How does a protein grip a stretch of beta strands where greasy side chains sit among charged ones? It has to cover the hydrophobic groups while leaving the polar groups with partners or with water. That is the problem posed by our target, a DUF2917 domain-containing protein from Variovorax.

Here is the target sequence, possibly one domain of the protein: MKPNDLPHDVVTVLRQPRRIEPTRETVCVFCLNGTAWITIEGQLDDVILVAGDFHCVQPNQKALLAGMPQCRVLVDAGGSAETGVRG

And here is the starting binder, a nanobody: EVQLVESGGGLVQAGGSLRLSCAASGFTDDIIAMTWYRQAPGKEREWVAAITKRGRILYADSVKGRFTISRDNSKNTVYLQMNSLKPEDTAVYYCNVKTESPSGRQYDYWGQGTQVTVSS

Here is the predicted structure of the unmutated complex.
Amino acid sequence: MKPNDLPHDVVTVLRQPRRIEPTRETVCVFCLNGTAWITIEGQLDDVILVAGDFHCVQPNQKALLAGMPQCRVLVDAGGSAETGVRG
Amino acid sequence: EVQLVESGGGLVQAGGSLRLSCAASGFTDDIIAMTWYRQAPGKEREWVAAITKRGRILYADSVKGRFTISRDNSKNTVYLQMNSLKPEDTAVYYCNVKTESPSGRQYDYWGQGTQVTVSS
């Protein structure tokens, strides 16, 4: 049910990249302030979020999140919204 | 065809309440978030409150504890209950829907906006 301890809260991220822990569930990042930079292993293009932007990382993808130079984001490591339909 | 229909704005005294509604229809891509933004004269548009596809709720610091976002999934309608209104809340409030295509591209859809004016 809660395989990771990622905060379900708003977090401030600076230039130092933080790992978005991979889970069996989609993890969505909502940028509240600043500029967020997301890199996903295996994907060529980076994702840039400004305030109000939202991006979802697929299950088991390895992703890094950093501020440019800082961001305030919600990391939504949500539960069972996709119960069995896609998995 | 995509439509966002906002309602509920108006003039209210400081300390009063208003409830905004945004009815969304015609979406075929996955809706990943429904969000309220606002823009006051001479300021950049700012997010106010959001509810995600998974039901996660968040608020801007300036409205936390005073505003409540909720969603009626059966009608794709989002509400913003605004209590303890302050003159600083005066703005045009916009409903925003974010979608994601199967290829992973994200799109934003905006309503026309509804005016909220809080007099002192």

Numbering runs sequentially along each chain, without an antibody scheme. Nothing here is measured in a lab: every structure and every effect is a computed prediction.

At the start, binder Ile32, Lys98 and Gln106 gather around target Phe54. Binder Trp47 covers target Phe30 and Leu32, while binder Tyr37 and Lys98 hydrogen-bond to the backbone of target Gly52. Each candidate is built on the best design so far, which I call the reference, and compared with it.

## Candidate 1: position 56

Changing arginine 56 to asparagine appears detrimental to predicted binding. In the reference, this CDR2 arginine hydrogen-bonds to target His8, including its backbone. The shorter asparagine may lose that reach, but the candidate cannot be placed reliably on the target, so this is only an inference. We keep the starting design.

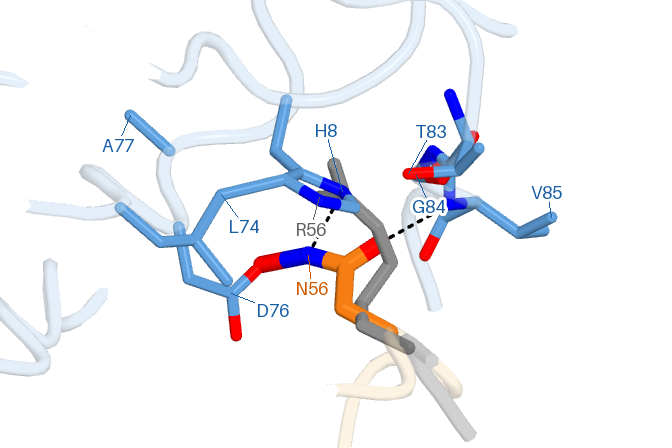
Arginine 56 to asparagine near target His8, Leu74 and Asp76, with the old side chain gray, the new one orange and target residues blue. Here and below, any dashes link polar atoms that lie close in one sampled model; the text follows the consensus of the predictions, so the two can differ.

## Candidate 2: positions 50 and 54

Two CDR2 replacements, alanine 50 to proline and arginine 54 to glutamate, are predicted to weaken binding greatly. Ala50 has no consistent contact, Arg54 rests against target Gly78, and the candidate has no trustworthy pose. Proline could distort the backbone, or glutamate could repel target Asp76. Neither is kept.

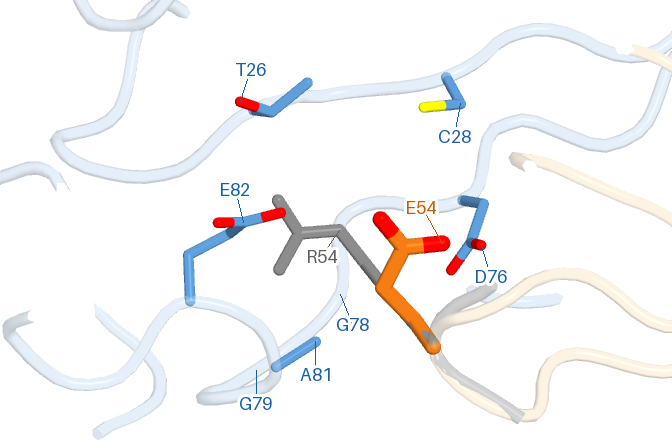
Arginine 54 to glutamate, overlaid on the reference pose near target Asp76 and Gly78.

## Candidate 3: positions 30 and 106

Here's my read on aspartate 30 to alanine with glutamine 106 to leucine: probably a large loss in predicted affinity. Asp30 in CDR1 has no stable partner, whereas Gln106 in CDR3 lies against target Phe54. That makes me suspect the glutamine, but the changes come together and the new arrangement is uncertain. The reference stands.

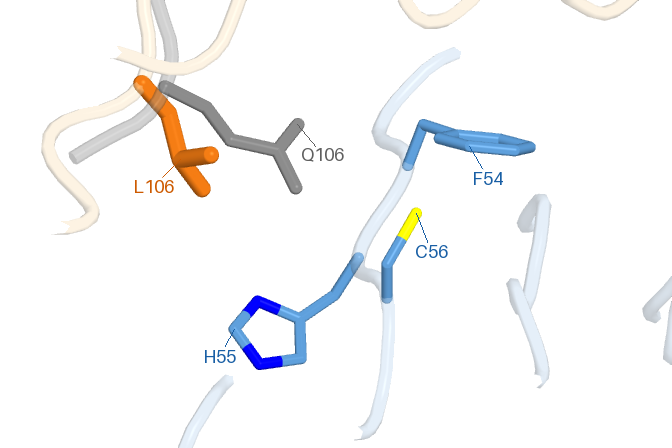
Glutamine 106 to leucine, overlaid on the reference pose beside target Phe54, His55 and Cys56.

## Candidate 4: position 58

Leucine 58 to phenylalanine appears highly detrimental to modelled binding. This CDR2 leucine nestles against target Leu32 and Leu74. Phenylalanine is also hydrophobic, yet no convincing complex emerges, and we set it aside. I infer that shape matters here, and that a larger, rigid ring fits poorly against those leucines.

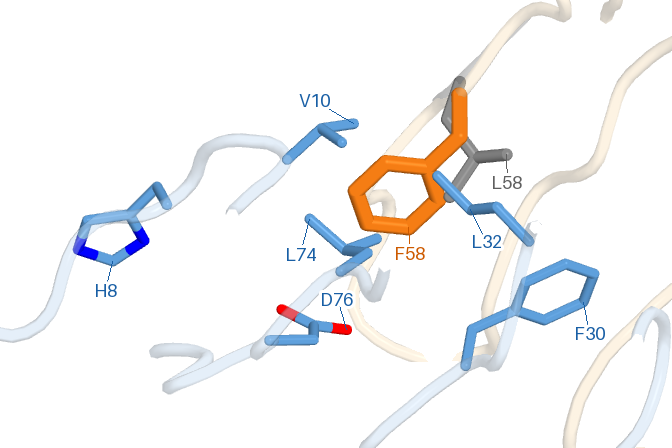
Leucine 58 to phenylalanine, overlaid on the reference pose near target Phe30, Leu32 and Leu74.

## Candidate 5: positions 98 and 106

In the binder's CDR3, lysine 98 to tyrosine with glutamine 106 to leucine sharply weakens predicted binding. Both original residues touch target Phe54, and the lysine also bonds to the target's Gly52 backbone. Greasier neighbours might seem to suit a phenylalanine, but they sacrifice an amine and an amide. With no dependable pose, I cannot apportion the loss, and both are dropped.

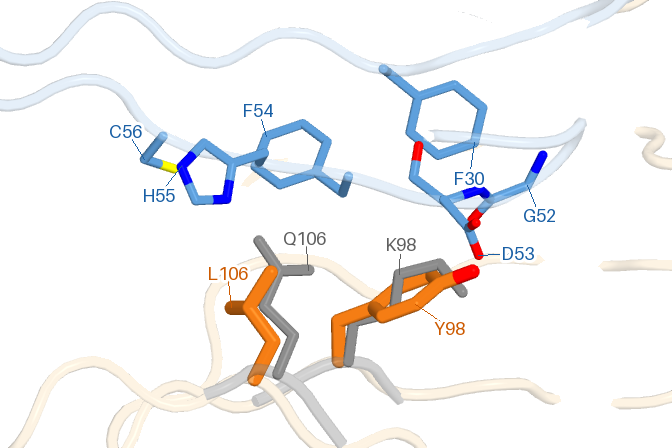
Lysine 98 to tyrosine and glutamine 106 to leucine, overlaid on the reference pose near target Gly52 and Phe54.

## Candidate 6: positions 30 and 58

My read on aspartate 30 to serine with leucine 58 to phenylalanine: probably a large loss in computed affinity. Asp30 has no regular contact to lose, while Leu58 sits on target Leu32 and Leu74. The candidate's placement is unresolved. Phenylalanine alone already produces a large loss, and serine does not rescue it, so the reference stays.

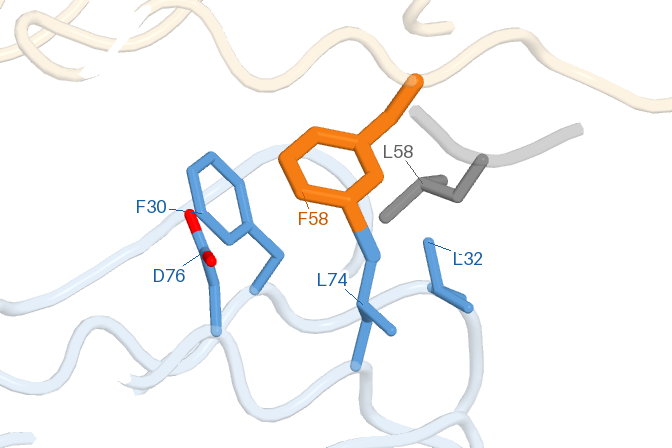
Leucine 58 to phenylalanine beside target Phe30, Leu32 and Leu74.

## Candidate 7: positions 56 and 58

Arginine 56 to asparagine with leucine 58 to glycine appears detrimental to predicted binding. In place of the bonds to target His8, Asn56 touches target Leu74 and hydrogen-bonds to Asp76 and the Val75 backbone. Binder Thr52 and Arg54 gain contacts too. Gly58, however, only grazes the leucines that Leu58 covers. The new contacts may not repay that lost hydrophobic packing, and we discard the pair.

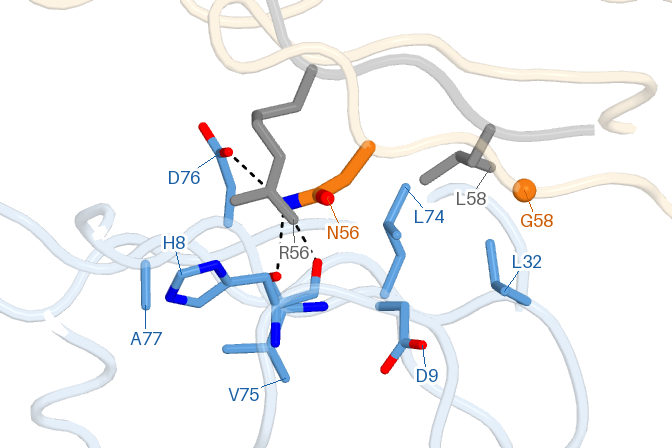
Arginine 56 to asparagine and leucine 58 to glycine near target His8, Leu32, Leu74 and Asp76.

## Candidate 8: positions 52 and 100

Threonine 52 to valine in CDR2, with glutamate 100 to isoleucine in CDR3, strengthens predicted binding. Valine gives up threonine's hydrogen bond to target Asp76 and settles against target Leu74. Isoleucine packs against target Cys56, which the glutamate hardly reaches. Both put nonpolar groups on nonpolar surface, a plausible explanation, though neither is tested alone. This becomes the reference.

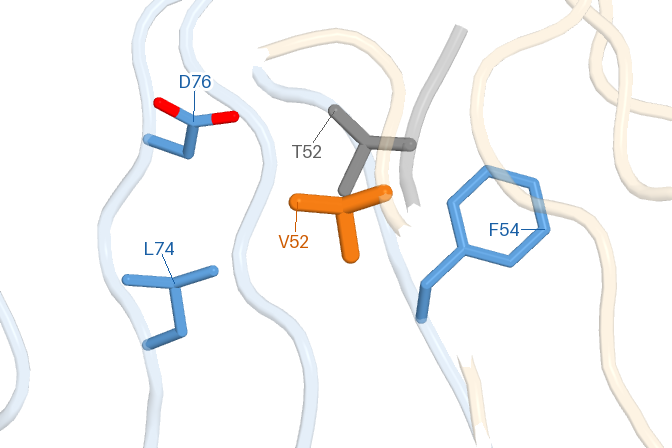
Threonine 52 to valine near target Phe54, Leu74 and Asp76.

## Candidate 9: positions 104 and 106

Here's my read on glycine 104 to glutamate with glutamine 106 to glycine: probably a steep fall in modelled affinity. In our new reference, Gln106 lies along target Phe54, His55 and Cys56, hydrogen-bonding to the histidine and to the backbone on either side. Glycine retains only a faint touch on Phe54. Glu104 gains packing against target Gln58, but I suspect the lost network outweighs it. Neither goes forward.

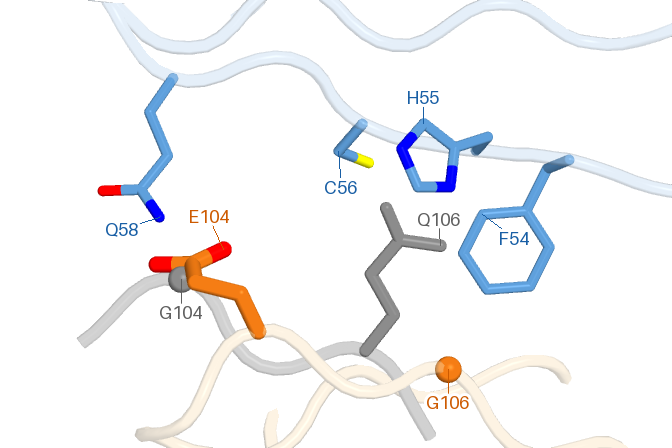
Glutamine 106 to glycine and glycine 104 to glutamate beside target Phe54, His55, Cys56 and Gln58.

## Candidate 10: positions 104 and 108

Glycine 104 to isoleucine with aspartate 108 to leucine appears detrimental to computed binding. Within CDR3, Ile104 makes fuller contact with target Gln58, while position 108 loses its light touch on target Phe54. Elsewhere, binder Trp47 gains a hydrogen bond to the target's Leu32 backbone, and binder Lys98 loses its bond to Gly52. That suggests a less favorable seating, and we keep the reference.

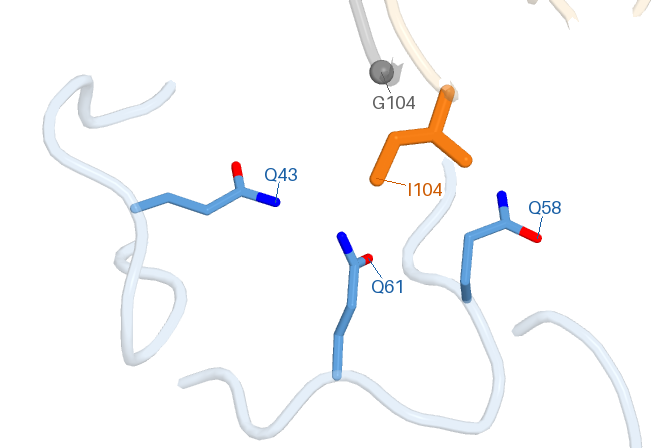
Glycine 104 to isoleucine near target Gln43, Gln58 and Gln61, with the old binder overlaid on the new pose.

## Candidate 11: position 57

A single CDR2 replacement, isoleucine 57 to lysine, is predicted to strengthen binding. Neither side chain makes lasting contact with the target, so the contacts do not explain this. Lysine may suit a solvent-facing position better, but that is a guess. Lys57 joins Val52 and Ile100 in the reference.

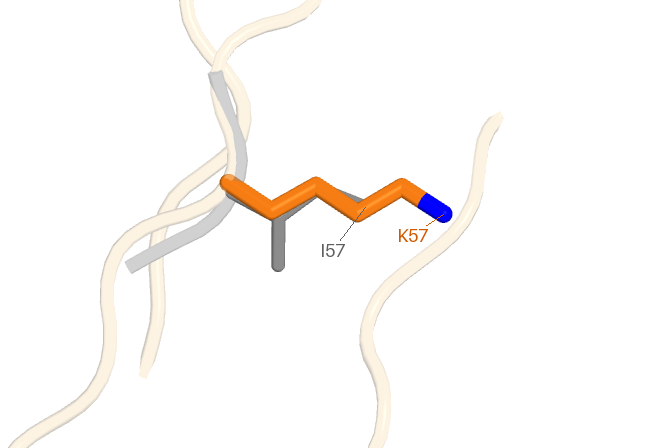
Isoleucine 57 to lysine, with no target residue close enough to draw.

## Candidate 12: positions 98 and 108

My read on lysine 98 to tyrosine with aspartate 108 to leucine: probably a large loss in predicted affinity. Asp108 has no settled contact, while Lys98 still bonds to target Gly52 and leans on Phe54. No reliable pose emerges. Both candidates carrying Tyr98 fare badly, hinting that lysine's flexible stem and charged tip suit this spot, though tyrosine is never tried alone. The reference holds.

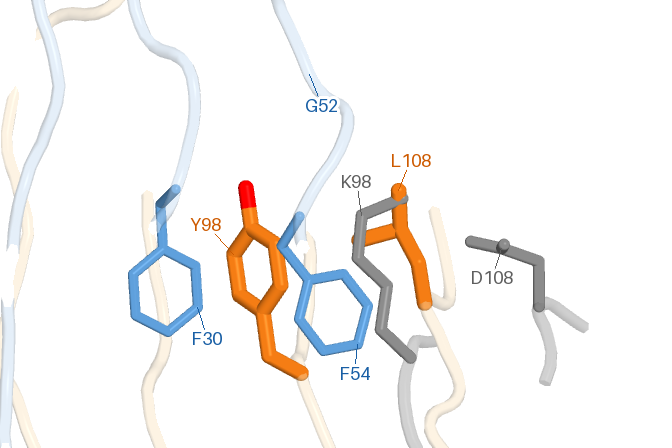
Lysine 98 to tyrosine and aspartate 108 to leucine near target Phe30, Gly52 and Phe54.

## Candidate 13: positions 56 and 107

Arginine 56 to valine with tyrosine 107 to glycine appears inconsequential for predicted binding. By now, Arg56 forms a salt bridge with target Asp9 and touches target Leu74, and valine keeps only the latter contact. In CDR3, Tyr107 has no firm contact and glycine merely brushes target Phe54. The salt bridge seems dispensable in this setting, but the reference is unchanged.

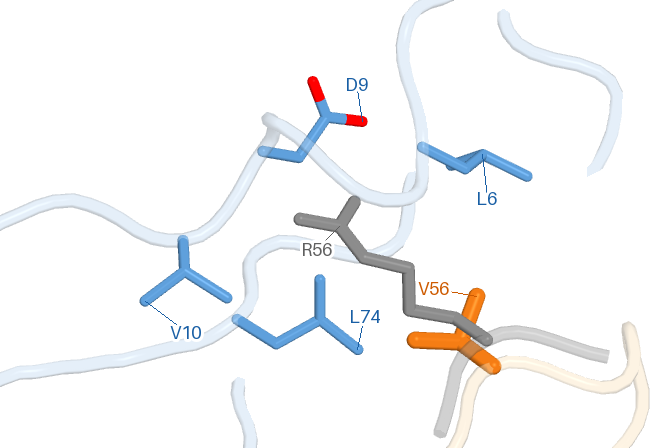
Arginine 56 to valine near target Asp9, Val10 and Leu74.

## Candidate 14: position 30

In CDR1, aspartate 30 to glutamate leaves modelled binding about as it is. Aspartate skims target Ser80 and Ala81, and glutamate finds no consistent partner. Lengthening an acid at the rim seems to matter little, and we retain aspartate.

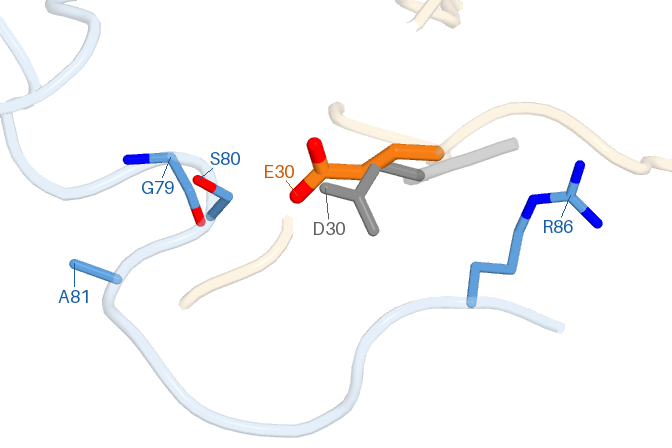
Aspartate 30 to glutamate near target Ser80, Ala81 and Arg86.

## Candidate 15: positions 104 and 108

Here's my read on glycine 104 to phenylalanine with aspartate 108 to tyrosine: probably a loss in computed affinity. Phe104 rests on target Gln58 and Pro59, where glycine only grazes Gln58, and position 108 stays unengaged. Added contact does not explain a loss. Perhaps CDR3 needs glycine's backbone freedom, although every replacement at 104 has a companion. We keep neither.

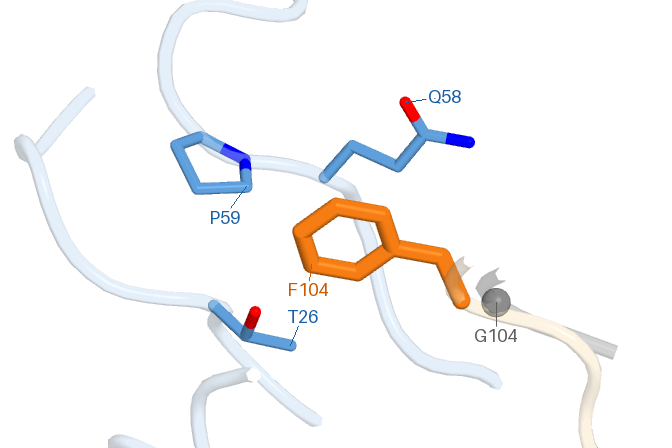
Glycine 104 to phenylalanine beside target Thr26, Gln58 and Pro59.

## Candidate 16: positions 30 and 53

Aspartate 30 to glutamate with lysine 53 to arginine appears inconsequential for predicted binding. Glu30 again lacks a partner. In CDR2, Lys53 skims target Gly78 through Ala81, whereas arginine packs against Asp76 and Gly78, forming a salt bridge and a backbone hydrogen bond with Asp76. Binder Ile32 and Lys98 gain packing too. The cost of stripping water from charges may offset these additions. The reference stays.

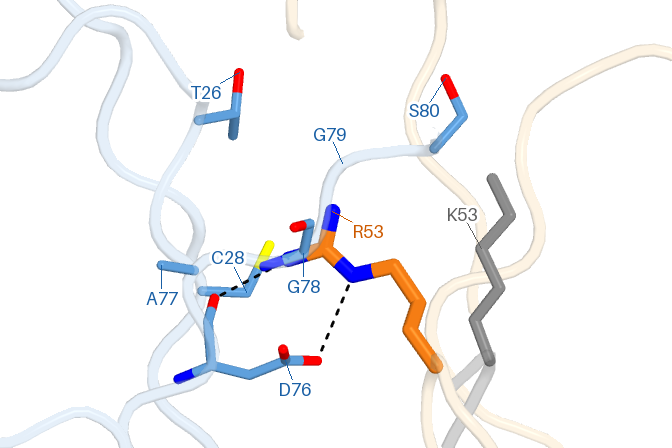
Lysine 53 to arginine near target Asp76, Gly78 and Gly79.

## Candidate 17: positions 32 and 56

Isoleucine 32 to tyrosine in CDR1, with arginine 56 to asparagine, strengthens predicted binding. Ile32 touches target Phe30 and Phe54; tyrosine keeps Phe54, reaches Cys28 and hydrogen-bonds to Asp76, while binder Lys98 picks up Phe30. Asn56 loses the salt bridge to target Asp9 but stays against Leu74.

A ring with a polar tip plausibly suits this boundary between greasy and acidic surface. Asparagine alone is unfavorable in the starting design, but the background has changed, so I cannot credit tyrosine alone. Both enter the reference.

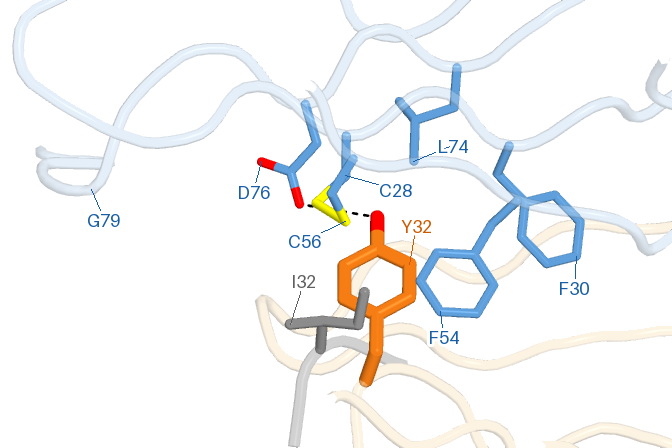
Isoleucine 32 to tyrosine among target Cys28, Phe30, Phe54 and Asp76.

## Candidate 18: positions 32 and 54

My read on tyrosine 32 to arginine with arginine 54 to lysine: probably a loss in predicted affinity. Arg32 keeps target Cys28 but loses the Phe54 packing and the Asp76 hydrogen bond. Lys54 still touches Asp76, without arginine's salt bridge. Target Phe30 also changes partners, from binder Trp47, Ala50 and Leu58 to Ala33 and Val52. A poorer hold on Phe54 and Asp76 may explain the result, and the pair is dropped.

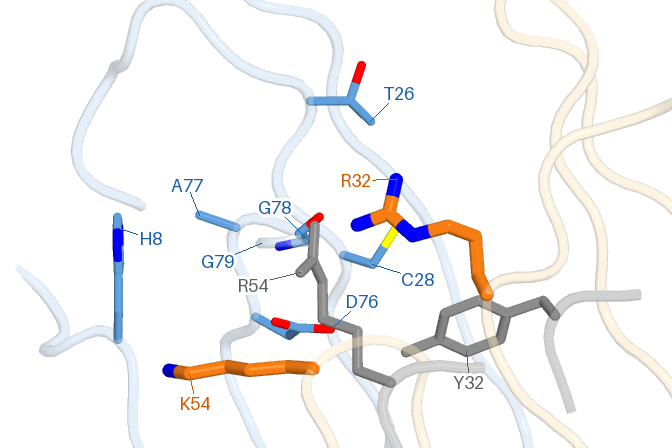
Tyrosine 32 to arginine and arginine 54 to lysine near target Cys28, Asp76 and Gly78.

## What this target wants

The best design overall is candidate 17, which carries Tyr32, Val52, Asn56, Lys57 and Ile100. Its interface is confidently modelled, and its predicted binding is far better than the starting design's.

Here is its sequence: EVQLVESGGGLVQAGGSLRLSCAASGFTDDIYAMTWYRQAPGKEREWVAAIVKRGNKLYADSVKGRFTISRDNSKNTVYLQMNSLKPEDTAVYYCNVKTISPSGRQYDYWGQGTQVTVSS

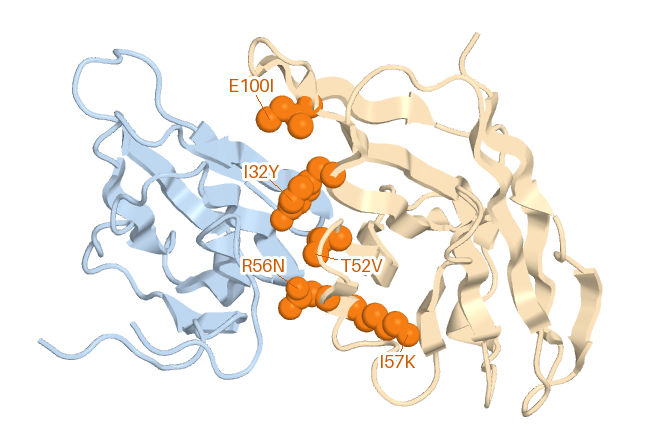
The whole final complex, with the target pale blue, the binder pale orange and side chains that differ from the start as orange spheres.

The predictions favor a well-fitted hydrophobic cover. Binder Trp47 and Leu58 lie over target Phe30 and Leu32, with little Ala50 also against Phe30. Aliphatic side chains at 52 and 100, favored as a pair, meet target Leu74 and Cys56.

Around that cover, they favor side chains that both pack and make polar bonds. Binder Tyr37 and Lys98 hold the target's Gly52 backbone, and Gln106 holds the backbone of Phe54 and Cys56. Binder Tyr32 spans target Phe54 and Asp76, while Arg54 pairs with that same aspartate. Lysine is preferred at 57 for no visible reason, and the choice at 56 appears to depend on its surroundings.

The clearest thing to avoid is phenylalanine at 58. With less certainty, because the replacements come in pairs, the predictions also argue against glycine at 58 and against giving up Tyr32, Ala50, Arg54, Lys98, Gly104 or Gln106. Candidates replacing Asp108 fare poorly too, though it scarcely meets the target. On this surface, extra contacts alone do not ensure a predicted gain, so preserve the hydrophobic fit and the hydrogen bonds to the target's backbone first.